Side-chain swaps in a minibinder against an Enterobacterales DNA-binding protein

The target is a DNA-binding protein from Enterobacterales: MARKLVEFDDVAAAAQKLKDAGKRPTVIAIRDIIGKGSFTTISTYLKQWSEEHSLDEELVEVVLPESVMSDAELFLQKIYTVAKAHGESAERECQRLSGEVEKLDAKLSSAEAEARALVQDKGMMAGQLQEKDQQAKSLEQRLNDALTKISGLEQELAKAGKGGKKKEEN

The starting binder is: SESERALRRLREALADIIEYIVRAGVSGQPLSSEERQELLQRLKDAMQEYLVALIREARRRRR

This is the structural model for those sequences.
Amino acid sequence: MARKLVEFDDVAAAAQKLKDAGKRPTVIAIRDIIGKGSFTTISTYLKQWSEEHSLDEELVEVVLPESVMSDAELFLQKIYTVAKAHGESAERECQRLSGEVEKLDAKLSSAEAEARALVQDKGMMAGQLQEKDQQAKSLEQRLNDALTKISGLEQELAKAGKGGKKKEEN
Amino acid sequence: SESERALRRLREALADIIEYIVRAGVSGQPLSSEERQELLQRLKDAMQEYLVALIREARRRRR
Repeated sequence: MARKLVEFDDVAAAAQKLKDAGKRPTVIAIRDIIGKGSFTTISTYLKQWSEEHSLDEELVEVVLPESVMSDAELFLQKIYTVAKAHGESAERECQRLSGEVEKLDAKLSSAEAEARALVQDKGMMAGQLQEKDQQAKSLEQRLNDALTKISGLEQELAKAGKGGKKKEEN
Repeated sequence: SESERALRRLREALADIIEYIVRAGVSGQPLSSEERQELLQRLKDAMQEYLVALIREARRRRR
């Protein structure tokens, strides 16, 4: 029980080593590598390894030949092509919308400039109105002063007429 | 079973590969030849794993 017996994994590793080196796995060659084990035990495991390994190799070629992998690549390519067409359609719409945003931004900038110009014009007109209002008040005062002076001179003329002038006609 | 687990992994790999390709296509990102080969190799590896699991199960039933 303390000594380990030859197991399948021992034989499989030796067989794989020989195969990788380009040599035929034989019972004698495997025993030489392992250094122990009966010919019967090694032969049984080698047969098992050979059947599993041979079937795996045959089925890999049958299931996954180059023609199958070429078809798989074409399938994936077709999926990419369809997805790209949808992405291109979305990009065209994005470019159209960007153009509309640019147009709207330009219209907004123009409207803002016009609004600023109107505010400036309104301020200037308000100032002109204030100036005209001040001028009108000044002229009104000058008119009132002149009317007062006329009224005063008319009173003085009436006094002079009483003191030295007869009613002519008078 | 091992074949059931391998099949699940194959389905997941295929779904991941298709999603990657669709995202790249929609965004206009070109797939390099290295990316294409990597995706194809991932699919091949998953298919191989499933096939080998099926063969091993068939051999165990025969024994």

All structures and binding effects here are computed rather than measured, so they may be mistaken.

1. Here's my read on Q48E and E49S, in the binder's second helix: a predicted gain in affinity. Binder Q48 lies against target V60 and L64. The glutamate meets target V62 and L64, hydrogen-bonds to the L64 backbone and forms a salt bridge with target K23. Binder position 49 has no lasting contact either way. Moving the negative charge along by one residue plausibly gives it better partners, though either swap could contribute. This candidate becomes the reference, the best design so far and the base for further swaps.

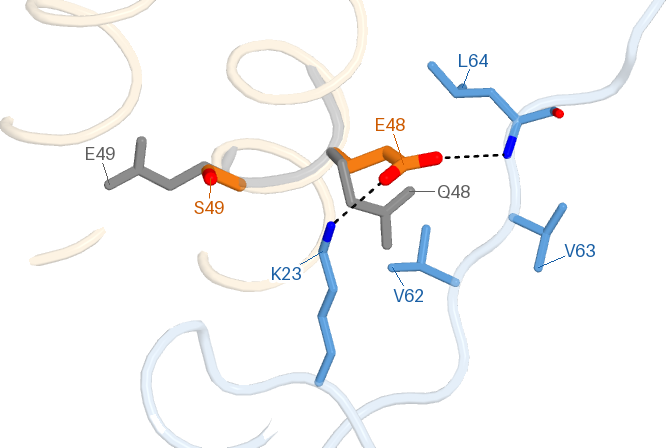
Q48E and E49S near target K23, V62, V63 and L64, with old side chains in gray overlaid on the new pose, new ones in orange and target residues in blue. Here and below, any dashes link polar atoms that lie close in one sampled model; the text counts only contacts that most of the models share.

2. After R9E and A24K, in the first helix, the binder is expected to gain affinity over the reference. Binder position 9 has no consistent partner before or after, and position 24 only grazes target Y80 as either residue. Elsewhere, binder R36 pairs with target E73, and binder E38 pairs with target R31 and meets F39, while the bridge to target K23 disappears. The swapped residues' own contacts don't explain the gain. Both swaps are carried forward.

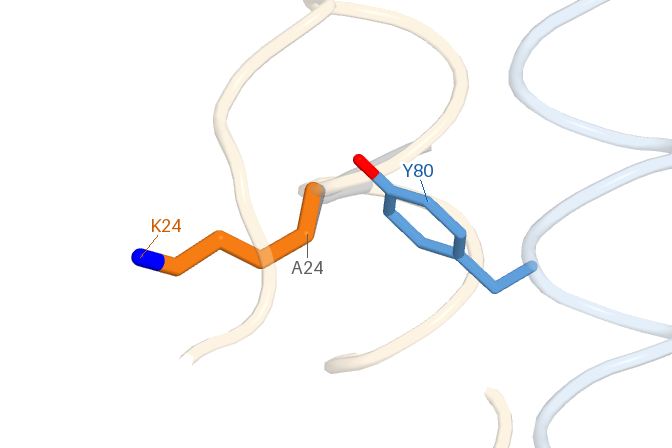
A24K beside target Y80, with the earlier binder overlaid.

3. Once R42E and R59S are made in the second helix, the modelled interaction is undermined. Binder R42 only brushes target I28, whereas glutamate settles against target T26 and V27 and hydrogen-bonds to the V27 backbone. But binder R59 has salt bridges to target D56 and E58, which the short, neutral serine gives up. The bridges to target E73 and R31 go too. Those losses may outweigh the new contacts, and the reference stays.

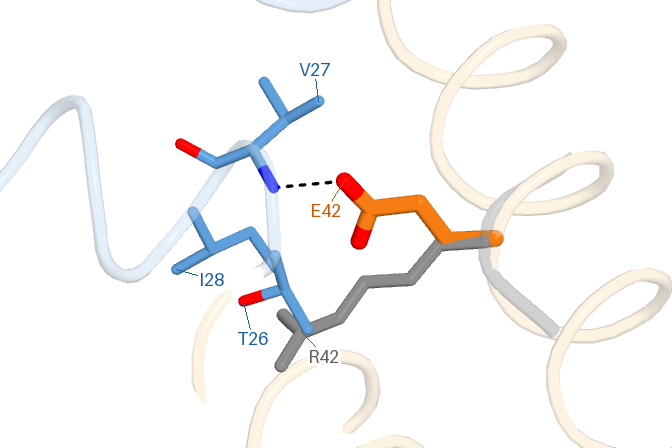
R42E with target T26, V27 and I28, with the earlier binder overlaid.

4. My read on V26W and Q29V: probably no real difference in predicted affinity. Binder V26, late in the first helix, touches target A83, while the larger tryptophan reaches H86, G87 and A90 of the target instead. In the binder's loop, position 29 bonds to target Y80 through its backbone, which valine can also do. Extra bulk seems to buy little here, and neither swap is kept.

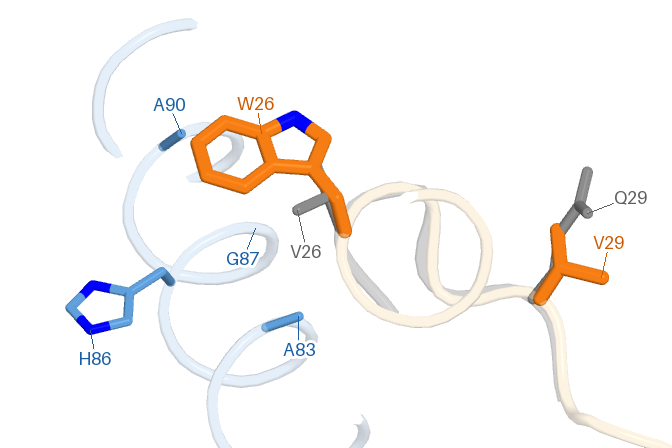
V26W and Q29V with target A83, H86, G87 and A90.

5. After M47I and L51I, the binder is predicted to roughly match the reference in affinity. These second-helix positions keep their partners, 47 against target L64 and 51 against target V62. One medium-sized hydrophobic side chain apparently covers this nonpolar stretch of target loop about as well as another. The reference is unchanged.

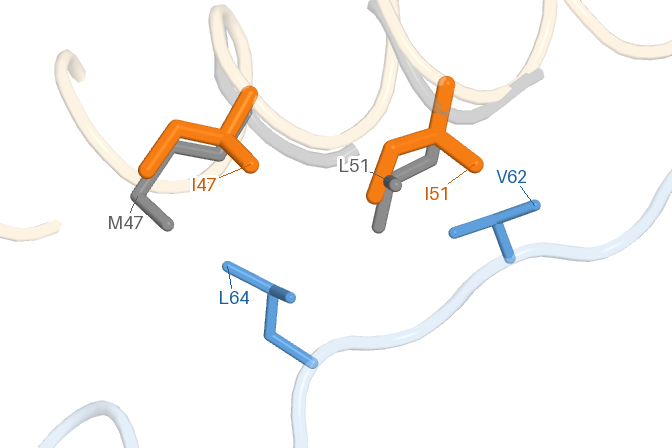
M47I and L51I beside target V62 and L64.

6. Once V26F and Q29R are made, the computed interaction stays about as strong as in the reference. The ring at binder position 26 trades target A83 for H86 and G87, and arginine in the binder's loop retains the backbone hydrogen bond to target Y80. Glutamine, valine and arginine all support that bond, suggesting that the side chain matters little. We keep the reference.

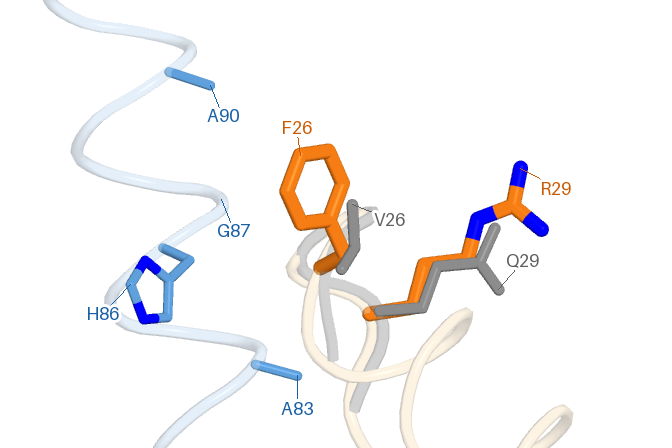
V26F and Q29R with target A83, H86, G87 and A90.

7. Here's my read on E34Q, D45H and R56F, along the second helix: a predicted loss in affinity. Binder D45 hydrogen-bonds to the backbone of target V27 and I28, a job that suits a carboxylate. Histidine touches target V27 and F39 without those bonds, and binder Q41 loses its hold on the same patch. Binder position 56 moves from target L59 to R24 and V60, while position 34 remains unengaged. I suspect the missing backbone bonds, but the swaps aren't separated. All are dropped.

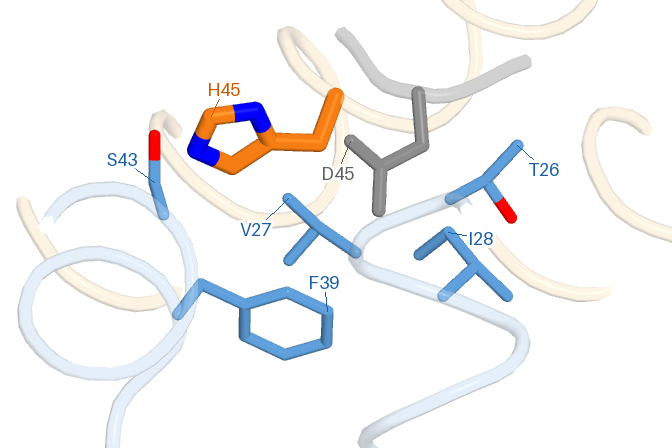
D45H with target T26, V27, I28, F39 and S43.

8. After L40N, E48Q and R59E, the binder is expected to lose a great deal of affinity. This candidate has no reliable bound structure, so we can reason only from the old contacts. Binder L40 nestles against target A72, E73 and L76, where polar asparagine would offer less hydrophobic cover. Binder E48, bonded to the target L64 backbone, loses its charge. Binder position 59 turns negative where it had paired with target D56 and E58. Any of these could hurt, and none is kept.

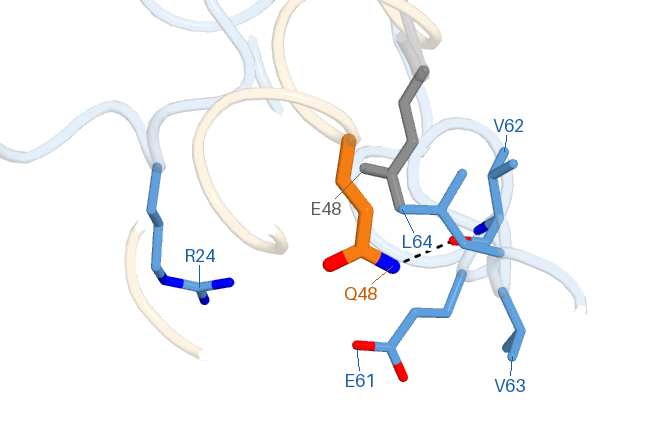
E48Q with target R24 and E61 through L64.

9. Once E48R and L51K are made, the predicted interaction is severely undermined. Binder position 48 gives up target V63 and L64, backbone bond included, for V60 and V62. At binder position 51, lysine leaves target V62 for V60 and bonds to the target E61 backbone. The whole binder shifts, and the salt bridge to target R31 breaks. Positive charges seem a poor substitute for an acid and a leucine along this largely nonpolar loop. The reference stands.

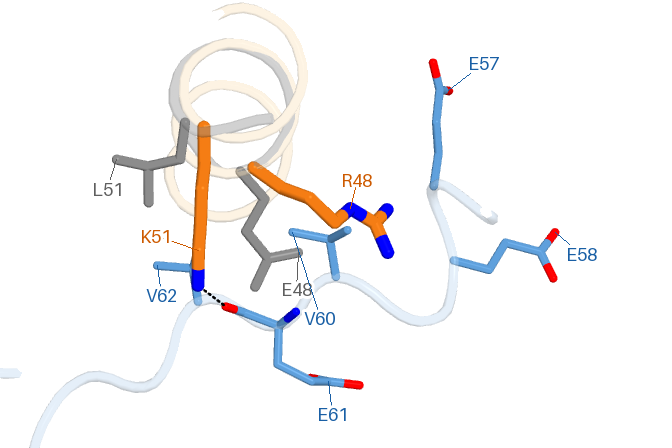
E48R and L51K near target V60, E61 and V62, with the earlier binder overlaid.

10. My read on E48A and S49M: a large loss in computed affinity. Alanine at binder position 48 cannot make the side-chain hydrogen bond to target L64 and touches target V60 instead. In the current reference, binder S49 hydrogen-bonds to target R24, while methionine finds no stable partner. The binder repositions, and its L40 loses target L76. These polar contacts may help hold the second helix in register. Both swaps are discarded.

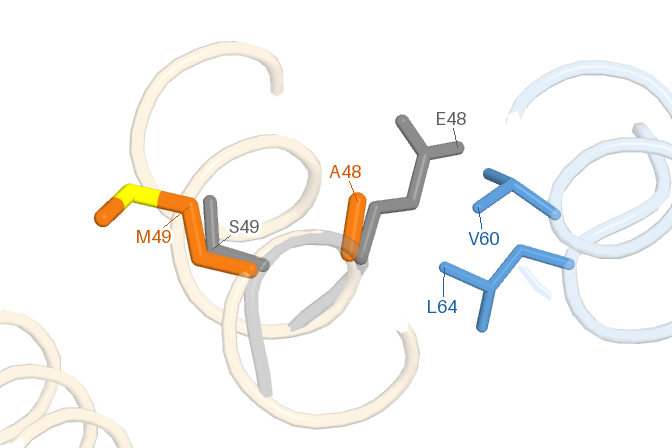
E48A and S49M near target V60 and L64, with the earlier binder overlaid.

11. After I17Y, D45Y and R59N, predicted affinity falls far below the reference. The candidate cannot be placed on the target with confidence. In the reference, binder I17 on the first helix meets target L76, binder D45 bonds to the backbone of target V27 and I28, and binder R59 pairs with target D56 and E58. Tyrosines might crowd the first two sites, and asparagine cannot form salt bridges. We can't apportion the blame, and we keep none of them.

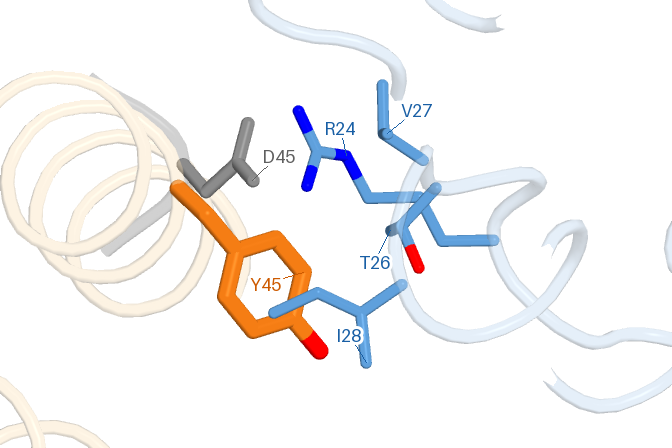
D45Y with target R24, T26, V27 and I28.

12. Once L43K, K44R and M47Q are made in the middle of the second helix, the modelled interaction is greatly weakened. Again, no trustworthy bound arrangement emerges. Beforehand, binder L43 skims target A72, binder K44 lies along target M69, and binder M47 meets target L64. Arginine preserves the charge at 44, but the other swaps make hydrophobic positions charged or polar, which could disturb the interface or the binder's own fold. The reference remains.

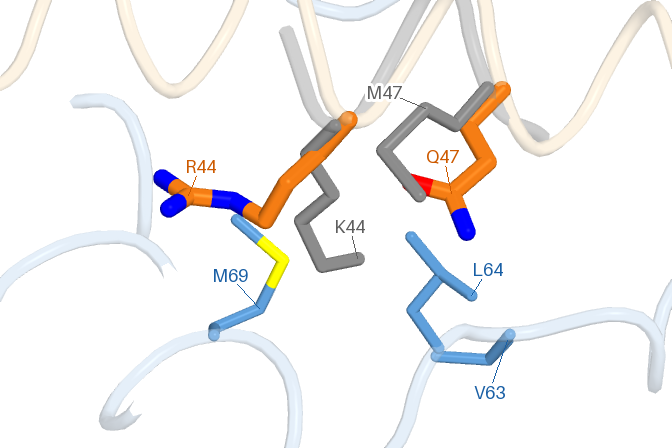
K44R and M47Q overlaid on the reference pose, near target V63, L64 and M69.

13. Here's my read on E38D and D45N: a predicted loss in affinity. Both look conservative, yet neither new residue holds a contact. Shortening binder E38 gives up the salt bridge to target R31 and the contact with target F39. Neutralizing binder D45 gives up target T26, V27 and I28, including the backbone bonds, and binder Q41 disengages too. Reach may matter at 38 and charge at 45. Neither swap is retained.

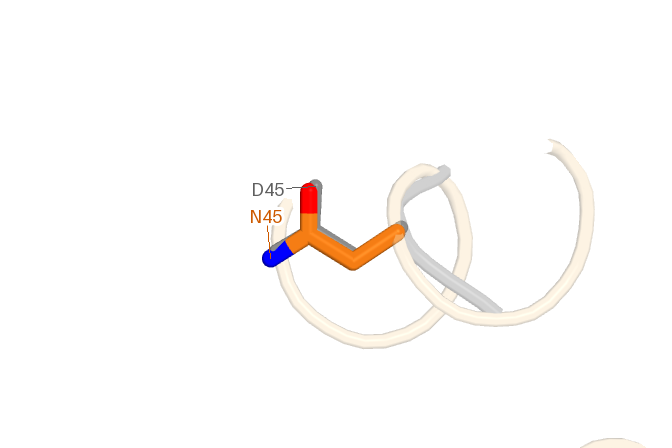
D45N, with the earlier binder overlaid on the new pose.

14. After M47F and V52M, the binder is expected to show a large loss in affinity relative to the reference. Binder position 47 still meets target L64, and binder position 52 keeps target V62 while losing L59. So small a change in contacts doesn't explain the drop. The larger side chains may simply fit poorly against the target loop. We leave both behind.

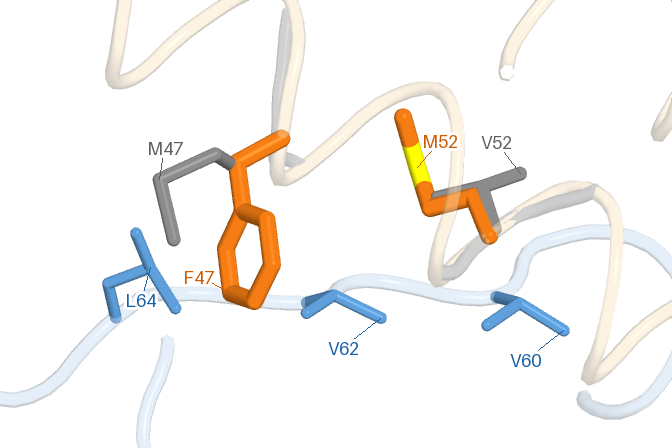
M47F and V52M near target V60, V62 and L64, with the earlier binder overlaid.

15. Once Q41R and R59L are made, the computed interaction is undermined. Binder Q41 fits against target V27, I28 and F39, while arginine makes no sustained contact, perhaps because a long, charged side chain suits that hydrophobic patch poorly. Leucine at binder position 59 exchanges the salt bridges to target D56 and E58 for a glancing touch on target V60. Either loss could account for the result, and the reference holds.

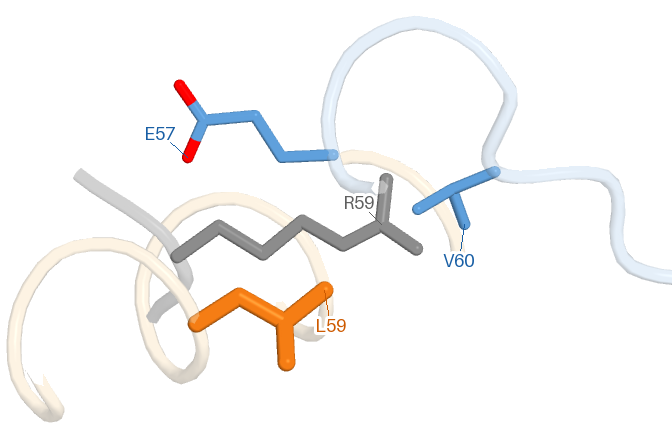
R59L near target E57 and V60, with the earlier binder overlaid.

16. My read on E38S and E48F: a steep loss in predicted affinity. Serine at binder position 38 engages neither target R31 nor F39. Phenylalanine at binder position 48 moves from target V63 and L64 to V60, and its ring cannot supply the hydrogen bond to the L64 backbone. The binder sits differently, as it does in the candidates with arginine or alanine at 48, which suggests that this bond helps position it. Both swaps are dropped.

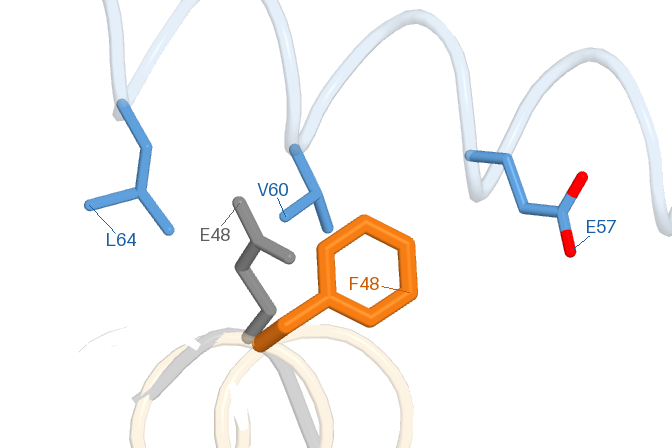
E48F near target E57, V60 and L64, with the earlier binder overlaid.

17. After R36K, E38Y and L51I, all in the second helix, the binder is predicted to gain affinity over the reference. Binder position 36 trades its salt bridge with target E73 for a hydrogen bond to target Q77. Tyrosine at binder position 38 gives up the bridge to target R31 but covers target I28 as well as F39, and binder R42 also settles against I28. Binder position 51 keeps target V62, as in candidate 5. Aromatic cover of the hydrophobic patch is a plausible explanation, though no candidate isolates it. This becomes the reference.

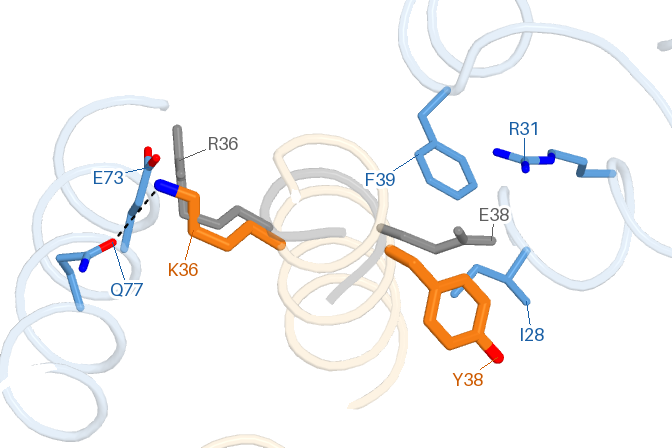
E38Y and R36K with target I28, R31, F39, E73 and Q77.

18. Once I21V and D45E are made, the modelled interaction is weaker than in the new reference. Binder I21, on the first helix, spans target L76, I79 and Y80, and the smaller valine loses L76. Glutamate at binder position 45 preserves the backbone bonds to target V27 and I28, though the reference's salt bridge from binder E48 to target R24 is lost. The cost could come from thinner packing or from accommodating the longer acid. Neither swap is kept.

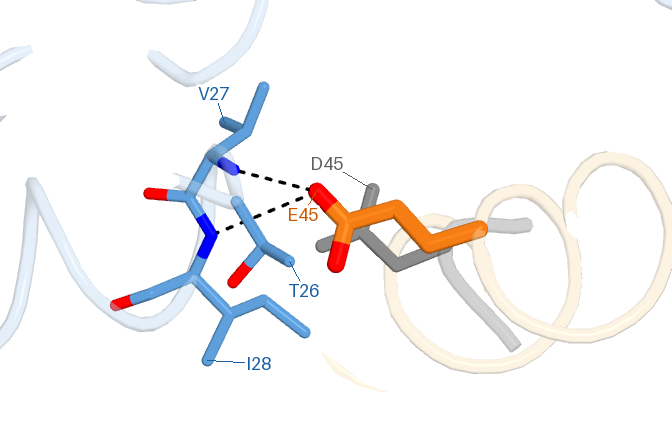
D45E with target T26, V27 and I28.

19. Here's my read on I21S, Y38V and K44I: a large predicted loss in affinity. Serine at binder position 21 keeps target I79 and Y80, but replaces packing against target L76 with a hydrogen bond to its backbone. Valine at binder position 38 loses target I28 and F39, and binder D45 loses its bond to target V27. Isoleucine at binder position 44 adds target V68 to M69, apparently too little to offset the reduced hydrophobic cover elsewhere. The reference stays.

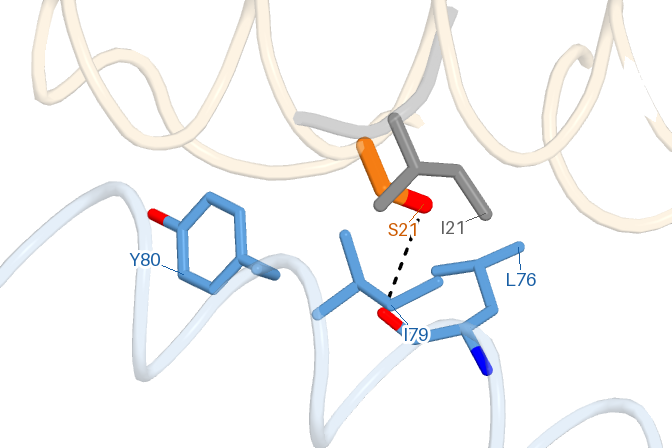
I21S with target L76, I79 and Y80.

The best design overall is candidate 17, which is predicted to bind far better than the start and has a confidently modelled interface. It carries R9E, A24K, R36K, E38Y, Q48E, E49S and L51I.

Its sequence is: SESERALRELREALADIIEYIVRKGVSGQPLSSEEKQYLLQRLKDAMESYIVALIREARRRRR

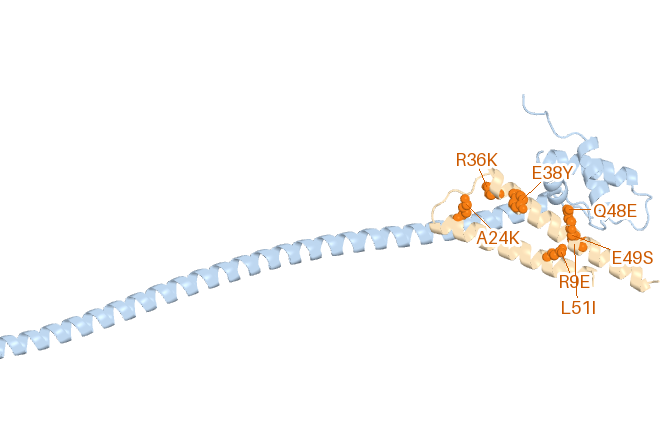
The final complex, with the target in pale blue, the binder in pale orange and side chains that differ from the start as orange spheres.

So what does this target want? Along the target helix from M69 to A83, the predictions favor substantial aliphatic side chains, particularly binder I17, I21 and L40 around target L76. Binder positions 26 and 29 are more forgiving.

At the patch formed by target V27, I28 and F39, they favor binder Q41 and a side chain at 38 long enough to reach F39, with tyrosine in the best design. They also favor aspartate at binder position 45, where only the acidic residues tried bond to the target backbone.

Along the target loop from V60 to L64, they favor moderately sized hydrophobic residues at binder positions 47, 51 and 52. Beside these, binder E48 bonds to the target L64 backbone and, together with binder S49, engages target R24. Every candidate that replaces this glutamate is predicted to be far worse.

The predictions argue against shrinking binder position 21, putting polar residues or extra bulk into the central hydrophobic contacts, and removing the acids at 45 and 48. Replacing binder R59 also always accompanies a loss, although it is not among the final contacts. Because the swaps come in groups, these preferences remain inferences about individual positions.